# Nanobody design against a Cohaesibacter marisflavi ArsR-family transcriptional regulator

Target, the ArsR-family regulator (possibly one domain of it): MFAALSSPVRLRILLWLLEPRAHFPEQQDGDLVDDGVCVGFITEKIGLTQPTVSAHMKKLAEAELVTSKRIGNWIFYRPQRKKLKILGNWLLCAADNSSVENSTK

Starting nanobody (VHH), numbered sequentially along the chain: QVQLVESGGGLVQPGGSLRLSCAASGFTFSKTEMNWYRQVPGQGLEWVTSIFASGIALYADSVKGRFTVSRDNPKSTVSLQMNSLKPEDTGVYYCMADLGSQGGGKHWGQGTQVTVSS

Computed backbone of the complex, before any changes:
């Protein structure tokens, strides 16, 4: 998980996918939120080659930060919001040690 | 009309510092991802840094720890503080506003020259 986020390219992509309506135009073949962002739009926005973008998306998927879905001939990526929320809550609890200490009494 | 105007470039010795500024108009600055790119002579554009509407900043590995991007939403200005400059930082630095959500695409400034040379 953290190795996947160590790349500024992958982190930039993930941040776009978390607010896709703020970053991408409406898609013809799928909804930006419900279906995810197609690899073509991600490729155009980041300005790398499609094989390079696909390799980054594979690393994000292997870390369980995104899921993919095929619609016709196109791959769409969604962020795994539950996984990200669990990680975020764990980090907040670890950072707020006084609150955790009180609750473990 | 979208306008982006960079300033603050110049000639500096290795190890020196410069602060670039980009004045923006013609769009909702506070909701827009703002970016810095650079063009090294004989090469394509290289992404340097982004700052999201939230204030989250991301940096290319080549500049991390040396460069700091910031935004001033009331003044519609994005700035790039460049420290510990190296000869390989030489290039034309462009401000870019990404308006992708409305299909507006990327809007670029005219660029400001940064030259790092002894």
């Amino acid at each position: 998980m953290f190795a996947a986020l160590s790349s500024p390219v992958r982190l930039r992509i993930l941040l776009w996918l978390l607010e896709p309506r703020a970053h991408f135009p409406e898609q013809q073949d799928g909804d930006l939120v419900d279906d995810g962002v197609c690899v073509g739009f991600i490729t155009e926005k980041i300005g790398l080659t499609q094989p390079t973008v696909s390799a980054h998306m594979k690393k994000l998927a292997e870390a369980e930060l995104v899921t993919s879905k095929r619609i016709g001939n196109w791959i769409f990526y969604r962020p795994q919001r539950k996984k990200l929320k669990i990680l975020g809550n764990w980090l907040l609890c670890a950072a707020d040690n006084s609150s955790v200490e009180n609750s473990t009494k | 009309q979208v306008q982006l105007v960079e300033s603050g470039g110049g000639l500096v010795q290795p190890g020196g510092s410069l602060r670039l500024s980009c004045a923006a108009s013609g769009f909702t600055f506070s909701k827009t991802e703002m970016n810095w790119y650079r063009q090294v002579p004989g090469q394509g554009l290289e992404w340097v840094t982004s700052i999201f509407a939230s204030g989250i900043a991301l940096y290319a590995d080549s500049v991390k720890g040396r460069f700091t991007v910031s935004r001033d939403n009331p003044k519609s200005t994005v700035s790039l503080q460049m420290n510990s400059l190296k000869p390989e930082d030489t290039g034309v630095y462009y401000c870019m506003a990404d308006l992708g959500s409305q299909g507006g695409g990327k809007h670029w400034g005219q660029g400001t020259q940064v030259t790092v040379s002894s």

All structures and effects on binding described here were computed rather than measured.

## Round 1: G100Y

Our model estimated that G100Y, in CDR3, boosted binding. Glycine had only grazed the target, whereas tyrosine lay against target F24, P25, F41, E44 and K45 and hydrogen-bonded to E44. Binder E33 gained a hydrogen bond to target H23 and a salt bridge to K45, although binder N35 and Y37 lost their bonds to target R12. A side chain here probably covered surface that glycine had left bare. This design became the baseline.

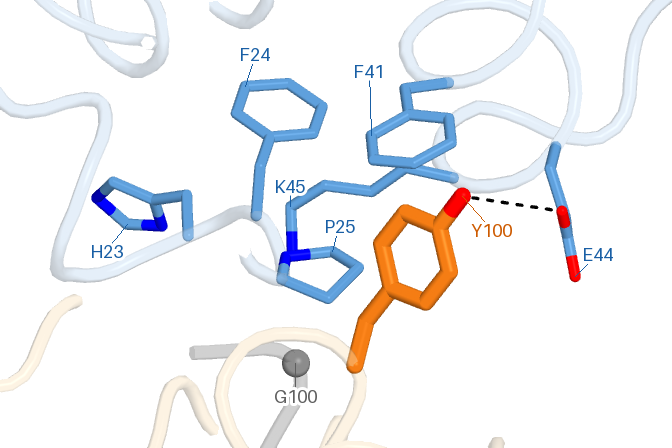
G100Y, with the old residue in gray, the new one in orange, and target H23, F24, P25, F41, E44 and K45 in blue. Each close-up shows one of several predicted models, with close polar atoms joined by dashes; a bond that most other predictions lack is treated as absent in the text.

## Round 2: Y100I

Y100I likely made the binder neither tighter nor looser than the baseline. Isoleucine packed only against target P25, and binder E33 lost its new bonds. However, binder N35 regained its hydrogen bond to target R12, and binder F52 packed against that arginine. These changes may have offset each other, so tyrosine's wider reach did not appear essential. Y100 stayed.

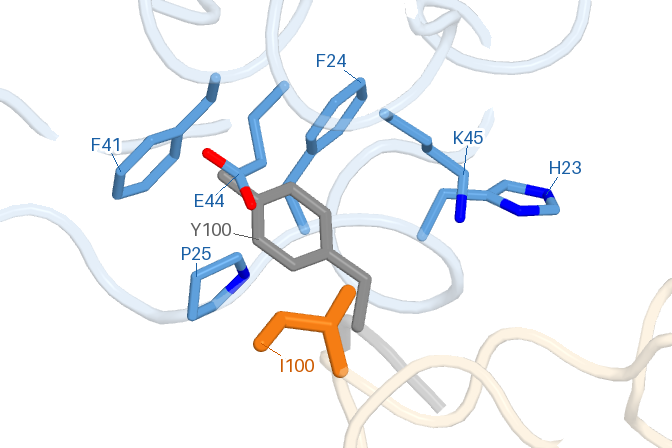
Y100I beside target H23, F24, P25, F41, E44 and K45.

## Round 3: S50D

With S50D, in CDR2, binding would probably be improved. Serine had been in marginal contact with target R12, while aspartate packed against it and formed a salt bridge. Binder N35 recovered its bond to R12, and binder E33 settled against target W16. Pairing the positive arginine with a carboxylate plausibly anchored this region. The substitution joined the baseline.

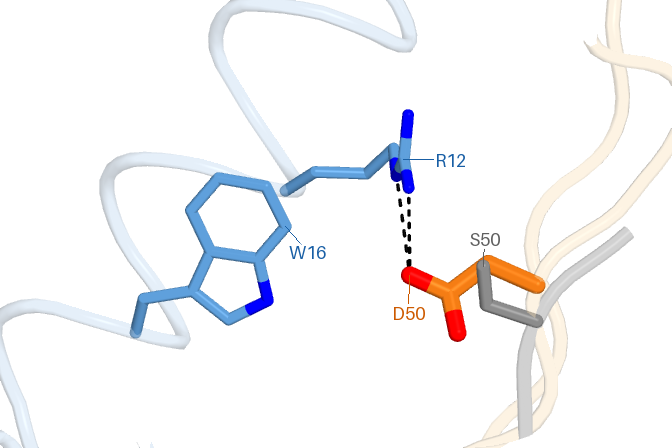
S50D with target R12 and W16.

## Round 4: E33T

The model estimated that E33T, in CDR1, diminished binding. Glutamate had hydrogen-bonded to target W16 and H23 and formed a salt bridge with K45. Threonine, shorter and uncharged, merely brushed H23, apparently unable to span these partners. Binder N35 and D50 also lost some contact with target R12. E33 was retained.

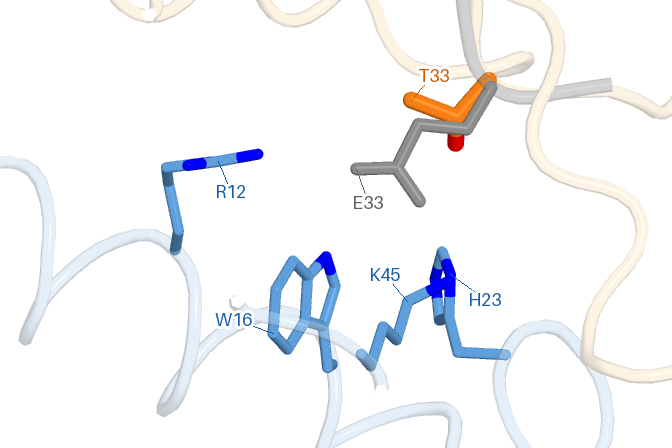
E33T among target R12, W16, H23 and K45.

## Round 5: F52Y

F52Y, in CDR2, likely made the binder looser. Both rings packed against target L15, W16 and H23, and tyrosine added a hydrogen bond to W16. However, binder E33 no longer packed against W16, and binder N35 and D50 gave up contacts with target R12. The hydroxyl may have disturbed its neighbors at a cost greater than its bond was worth. F52 remained.

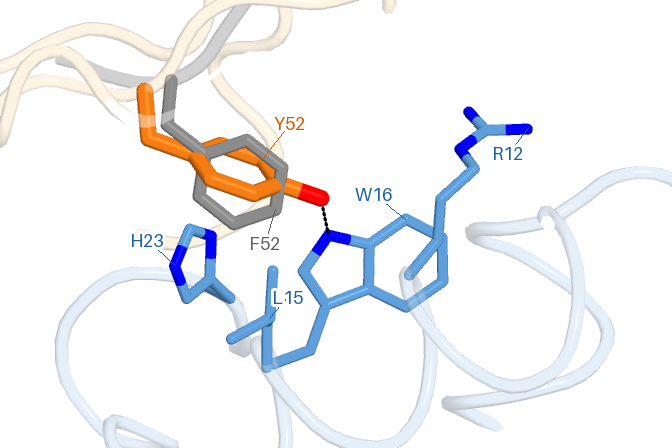
F52Y with target R12, L15, W16 and H23.

## Round 6: N35G

If N35G were made in CDR1, binding would probably be compromised. Asparagine's amide had hydrogen-bonded to target R12, and glycine made no lasting contact. Binder D50 and E33 also stopped packing against target R12 and W16, respectively, suggesting that N35 helped organize its surroundings. The baseline was unchanged.

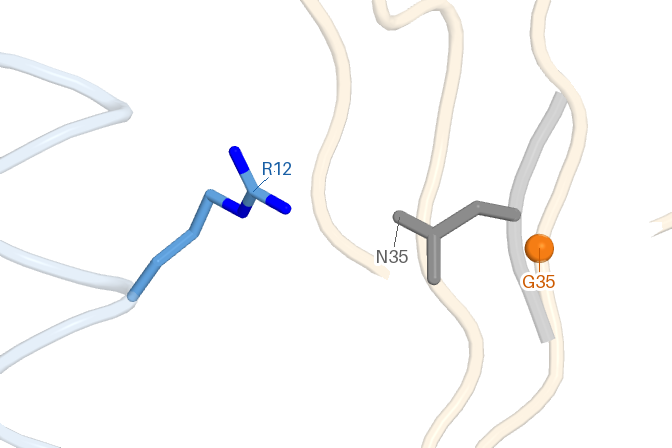
N35G beside target R12.

## Round 7: L58D

Our model estimated that L58D, in CDR2, greatly diminished binding. Leucine had rested on target L11, R12 and L15. The variant could not be placed on the target reliably, so its contacts were unknown. Putting a charge against the target's leucines was probably costly, even with an arginine nearby. The substitution was dropped.

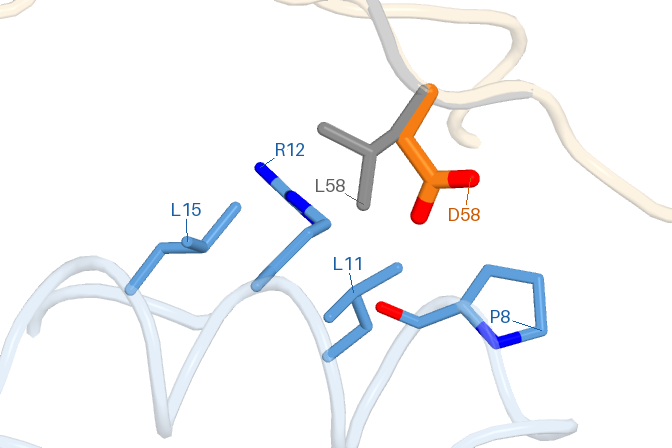
L58D laid onto the earlier design's pose, with target P8, L11, R12 and L15.

## Round 8: Y100P

Y100P likely gave a looser binder than the baseline. Proline packed against target H23, F24 and P25 but lost tyrosine's contacts with F41, E44 and K45. Binder S101 also lost its hydrogen bond to the backbone of target A22. Since isoleucine had been tolerated with little contact, proline's constraint on the CDR3 backbone was a plausible cause. Y100 was kept.

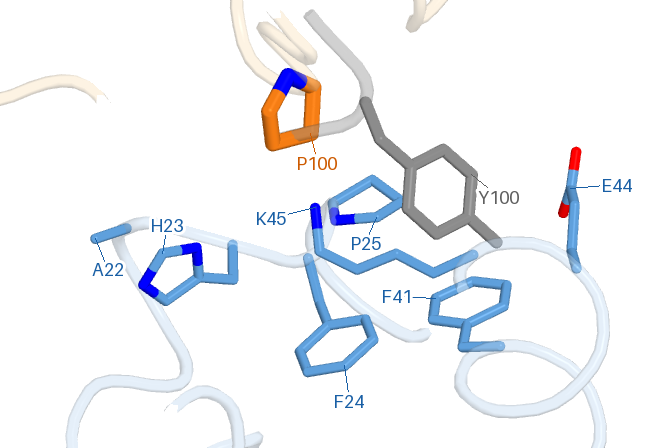
Y100P with target A22, H23, F24, P25, F41, E44 and K45.

## Round 9: D50A

D50A would probably compromise binding. Alanine had no stable contact with the target, so the salt bridge to R12 disappeared, along with binder N35's bond to R12 and binder E33's packing on target W16. These losses supported the idea that the carboxylate held the region together. D50 stayed.

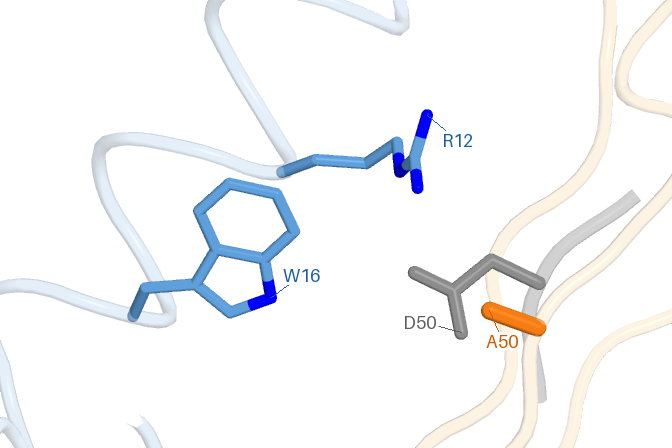
D50A near target R12 and W16.

## Round 10: L58V and S101Y

The model estimated that L58V and S101Y together boosted binding. In CDR2, valine kept leucine's packing on target L11 and R12 and exchanged L15 for P8, remaining nonpolar against a largely nonpolar patch. In CDR3, tyrosine packed against target A22 and H23, giving up serine's contact with F24 and its hydrogen bond to the A22 backbone. Neither substitution was tried alone, so neither could take the credit. Both entered the baseline.

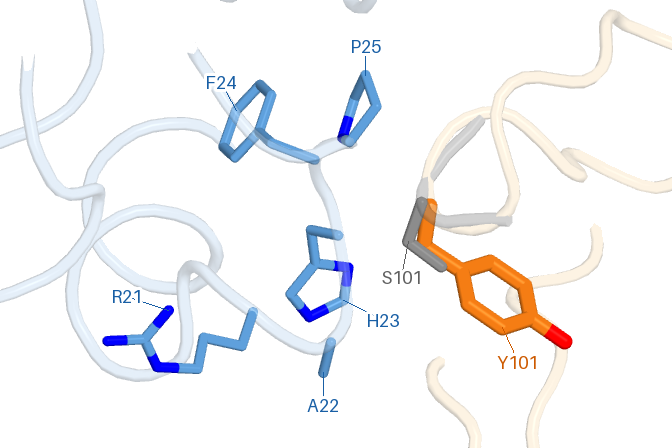
S101Y with target R21, A22, H23, F24 and P25.

## Round 11: E33Y

E33Y likely made the binder much looser. Tyrosine hydrogen-bonded to target R12 and W16 and packed on W16 and H23, but glutamate's salt bridge to K45 and bond to H23 were gone. Binder N35 and D50 lost contacts with R12, and binder D61 left target P8. As with threonine, the missing charge probably mattered, and the bulky ring may also have crowded R12. E33 remained.

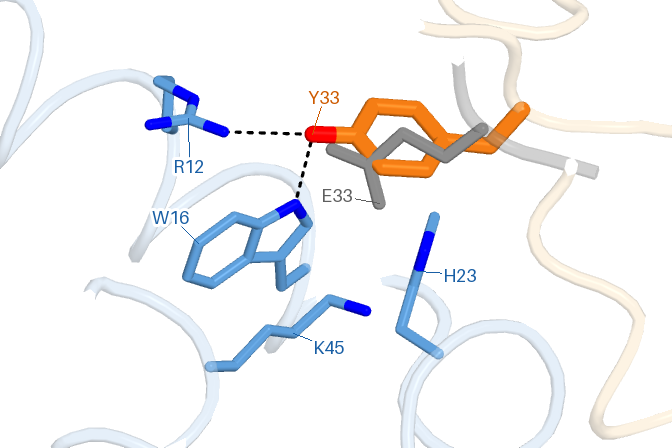
E33Y among target R12, W16, H23 and K45.

## Round 12: Y101F

If Y101F were made, binding would probably be about the same. Phenylalanine lay against target A22 and H23 just as tyrosine had, suggesting that the hydroxyl contributed little. The baseline kept Y101.

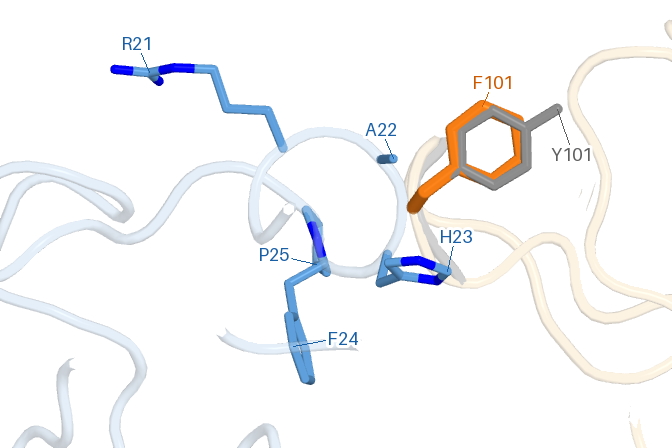
Y101F with target R21, A22, H23, F24 and P25.

## Round 13: N35F

Our model estimated that N35F diminished binding. The ring could not replace the amide's hydrogen bond to target R12 and made only glancing contact, while binder D50 stopped packing against R12. Together with the glycine result, this pointed to a need for a compact polar group. N35 was retained.

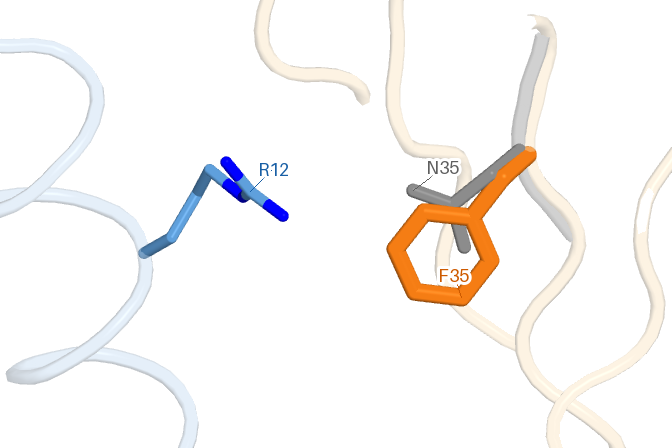
N35F beside target R12.

## Round 14: Y100G and Y101K

Y100G with Y101K likely made the binder much looser. Glycine lost all of Y100's steady contacts, and lysine left target A22 and H23, only skimming P25. Binder E33 lost its bonds to target H23 and K45, and binder K106 its bond to the K45 backbone. Round 1 suggested that glycine explained some of the loss, but lysine's share was unknown. Both tyrosines stayed.

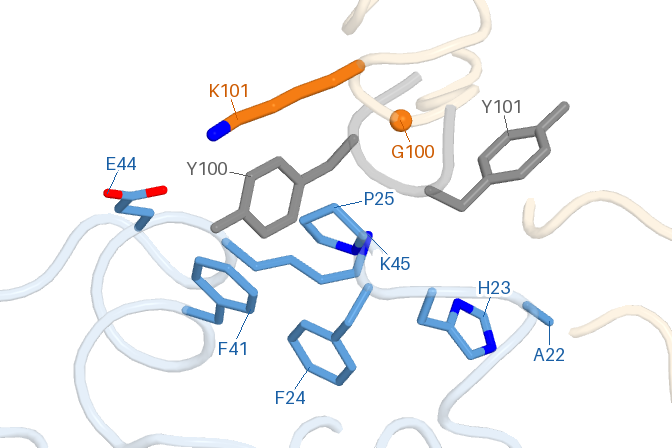
Y100G and Y101K with target A22, H23, F24, P25, F41, E44 and K45.

## Round 15: V58T and Y59M

With V58T and Y59M, both in CDR2, binding would probably be severely compromised. Threonine still packed on target L11 and R12 but lost P8, which position 59 hardly touched before or after. Binder E33 stopped packing on target W16, and binder N35 lost its bond to R12. A dislike of polarity at 58 would fit the aspartate result, but these modest changes did not explain so large a drop, and Y59M may have contributed. Neither was kept.

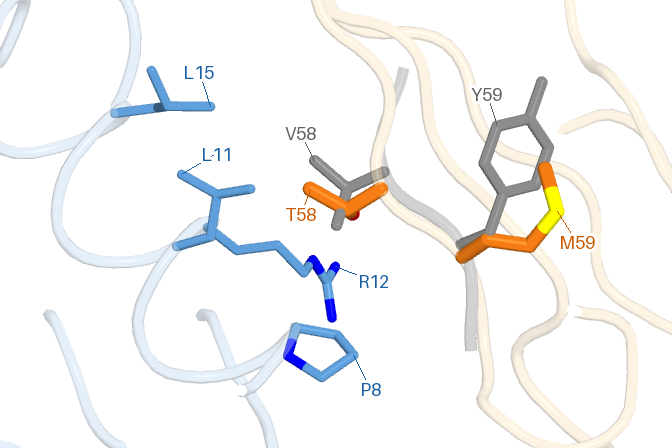
V58T and Y59M near target P8, L11, R12 and L15.

## Round 16: D50S

The model estimated that D50S diminished binding. Serine scarcely reached target R12, and the salt bridge vanished, as did binder N35's bond to R12 and binder E33's packing on target W16. This mirrored round 3 and suggested that a hydroxyl could not stand in for the charge. D50 remained.

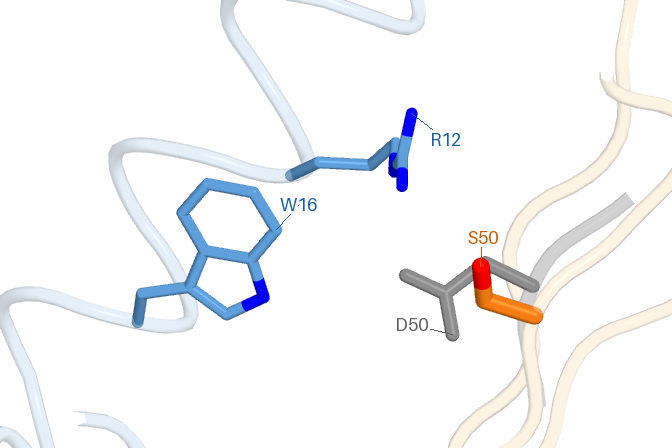
D50S with target R12 and W16.

## Round 17: F52M

F52M likely left the binder neither tighter nor looser. Methionine packed against target L15, W16 and H23 as phenylalanine had, with no changes elsewhere. The site seemed to need nonpolar bulk, though not necessarily a ring. The baseline kept F52.

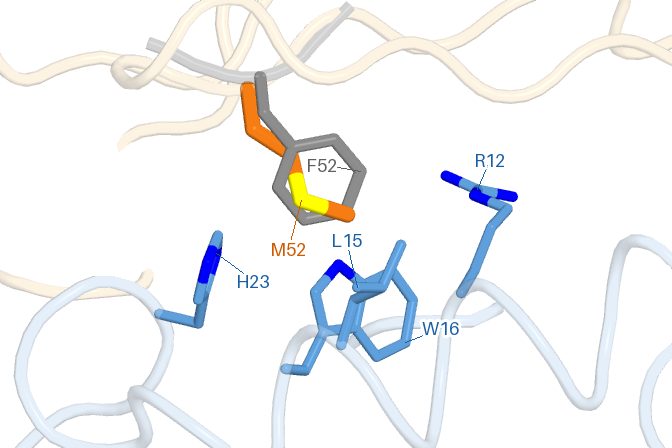
F52M with target R12, L15, W16 and H23.

## Round 18: Y59E and K106R

If Y59E and K106R were made, binding would probably be compromised. Glutamate at 59, like tyrosine, only grazed target P8, and arginine in CDR3 preserved lysine's hydrogen bond to the backbone of target K45. Binder Y100 lost its packing on target F41, while binder E33 and I56 gained packing on target H23 and L15, respectively. The contacts gave no clear cause, and neither substitution could be singled out. Both were dropped.

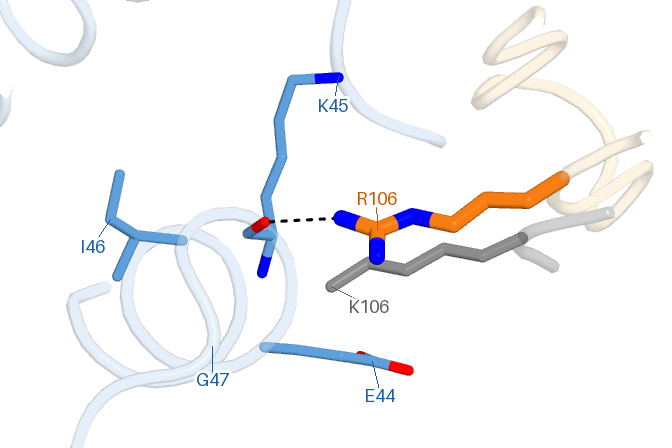
K106R with target E44, K45, I46 and G47.

## Final design

The best design was the baseline from round 10, carrying S50D, L58V, G100Y and S101Y. It was predicted to bind far better than the starting nanobody, with a confidently modelled interface.

Final sequence: QVQLVESGGGLVQPGGSLRLSCAASGFTFSKTEMNWYRQVPGQGLEWVTDIFASGIAVYADSVKGRFTVSRDNPKSTVSLQMNSLKPEDTGVYYCMADLYYQGGGKHWGQGTQVTVSS

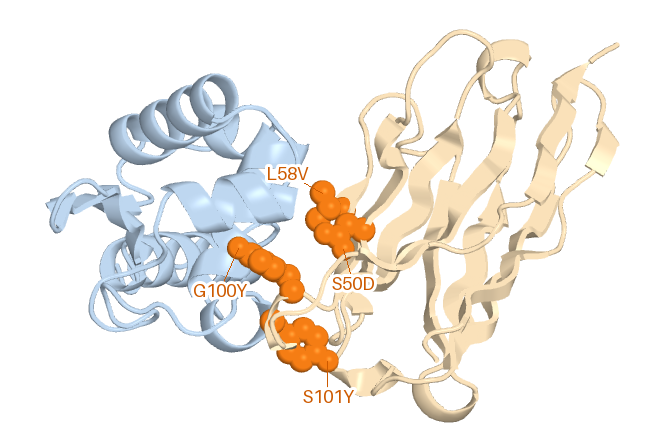
The final complex, with the target in pale blue, the binder in pale orange, and side chains that differ from the start as orange spheres.

## What this target wants from a binder

The predictions favored a polar network around target R12 and W16. Binder D50 supplied a carboxylate for R12, N35 added a compact hydrogen-bonding amide, and E33 linked target W16, H23 and K45. Every replacement of these residues lowered predicted binding, whether by removing a charge, shortening a side chain or introducing a ring.

Beside that network, the model preferred nonpolar side chains: phenylalanine or methionine at binder 52 against target L15, W16 and H23, and valine or leucine at 58 against L11 and R12. Tyrosine at 52 and aspartate at 58 were disfavored, as were both pairs of substitutions that replaced Y59, although its own role was unresolved.

In CDR3, the predictions favored tyrosine or isoleucine over glycine or proline at 100, near target P25, and accepted either tyrosine or phenylalanine at 101 against target A22 and H23. Binder W47 and D61 at target P8, and D98 and K106 at target K45, completed the interface but were never varied alone. Overall, the predictions favored adding contacts that left the R12 network intact, and disfavored new hydrogen bonds that came at its expense.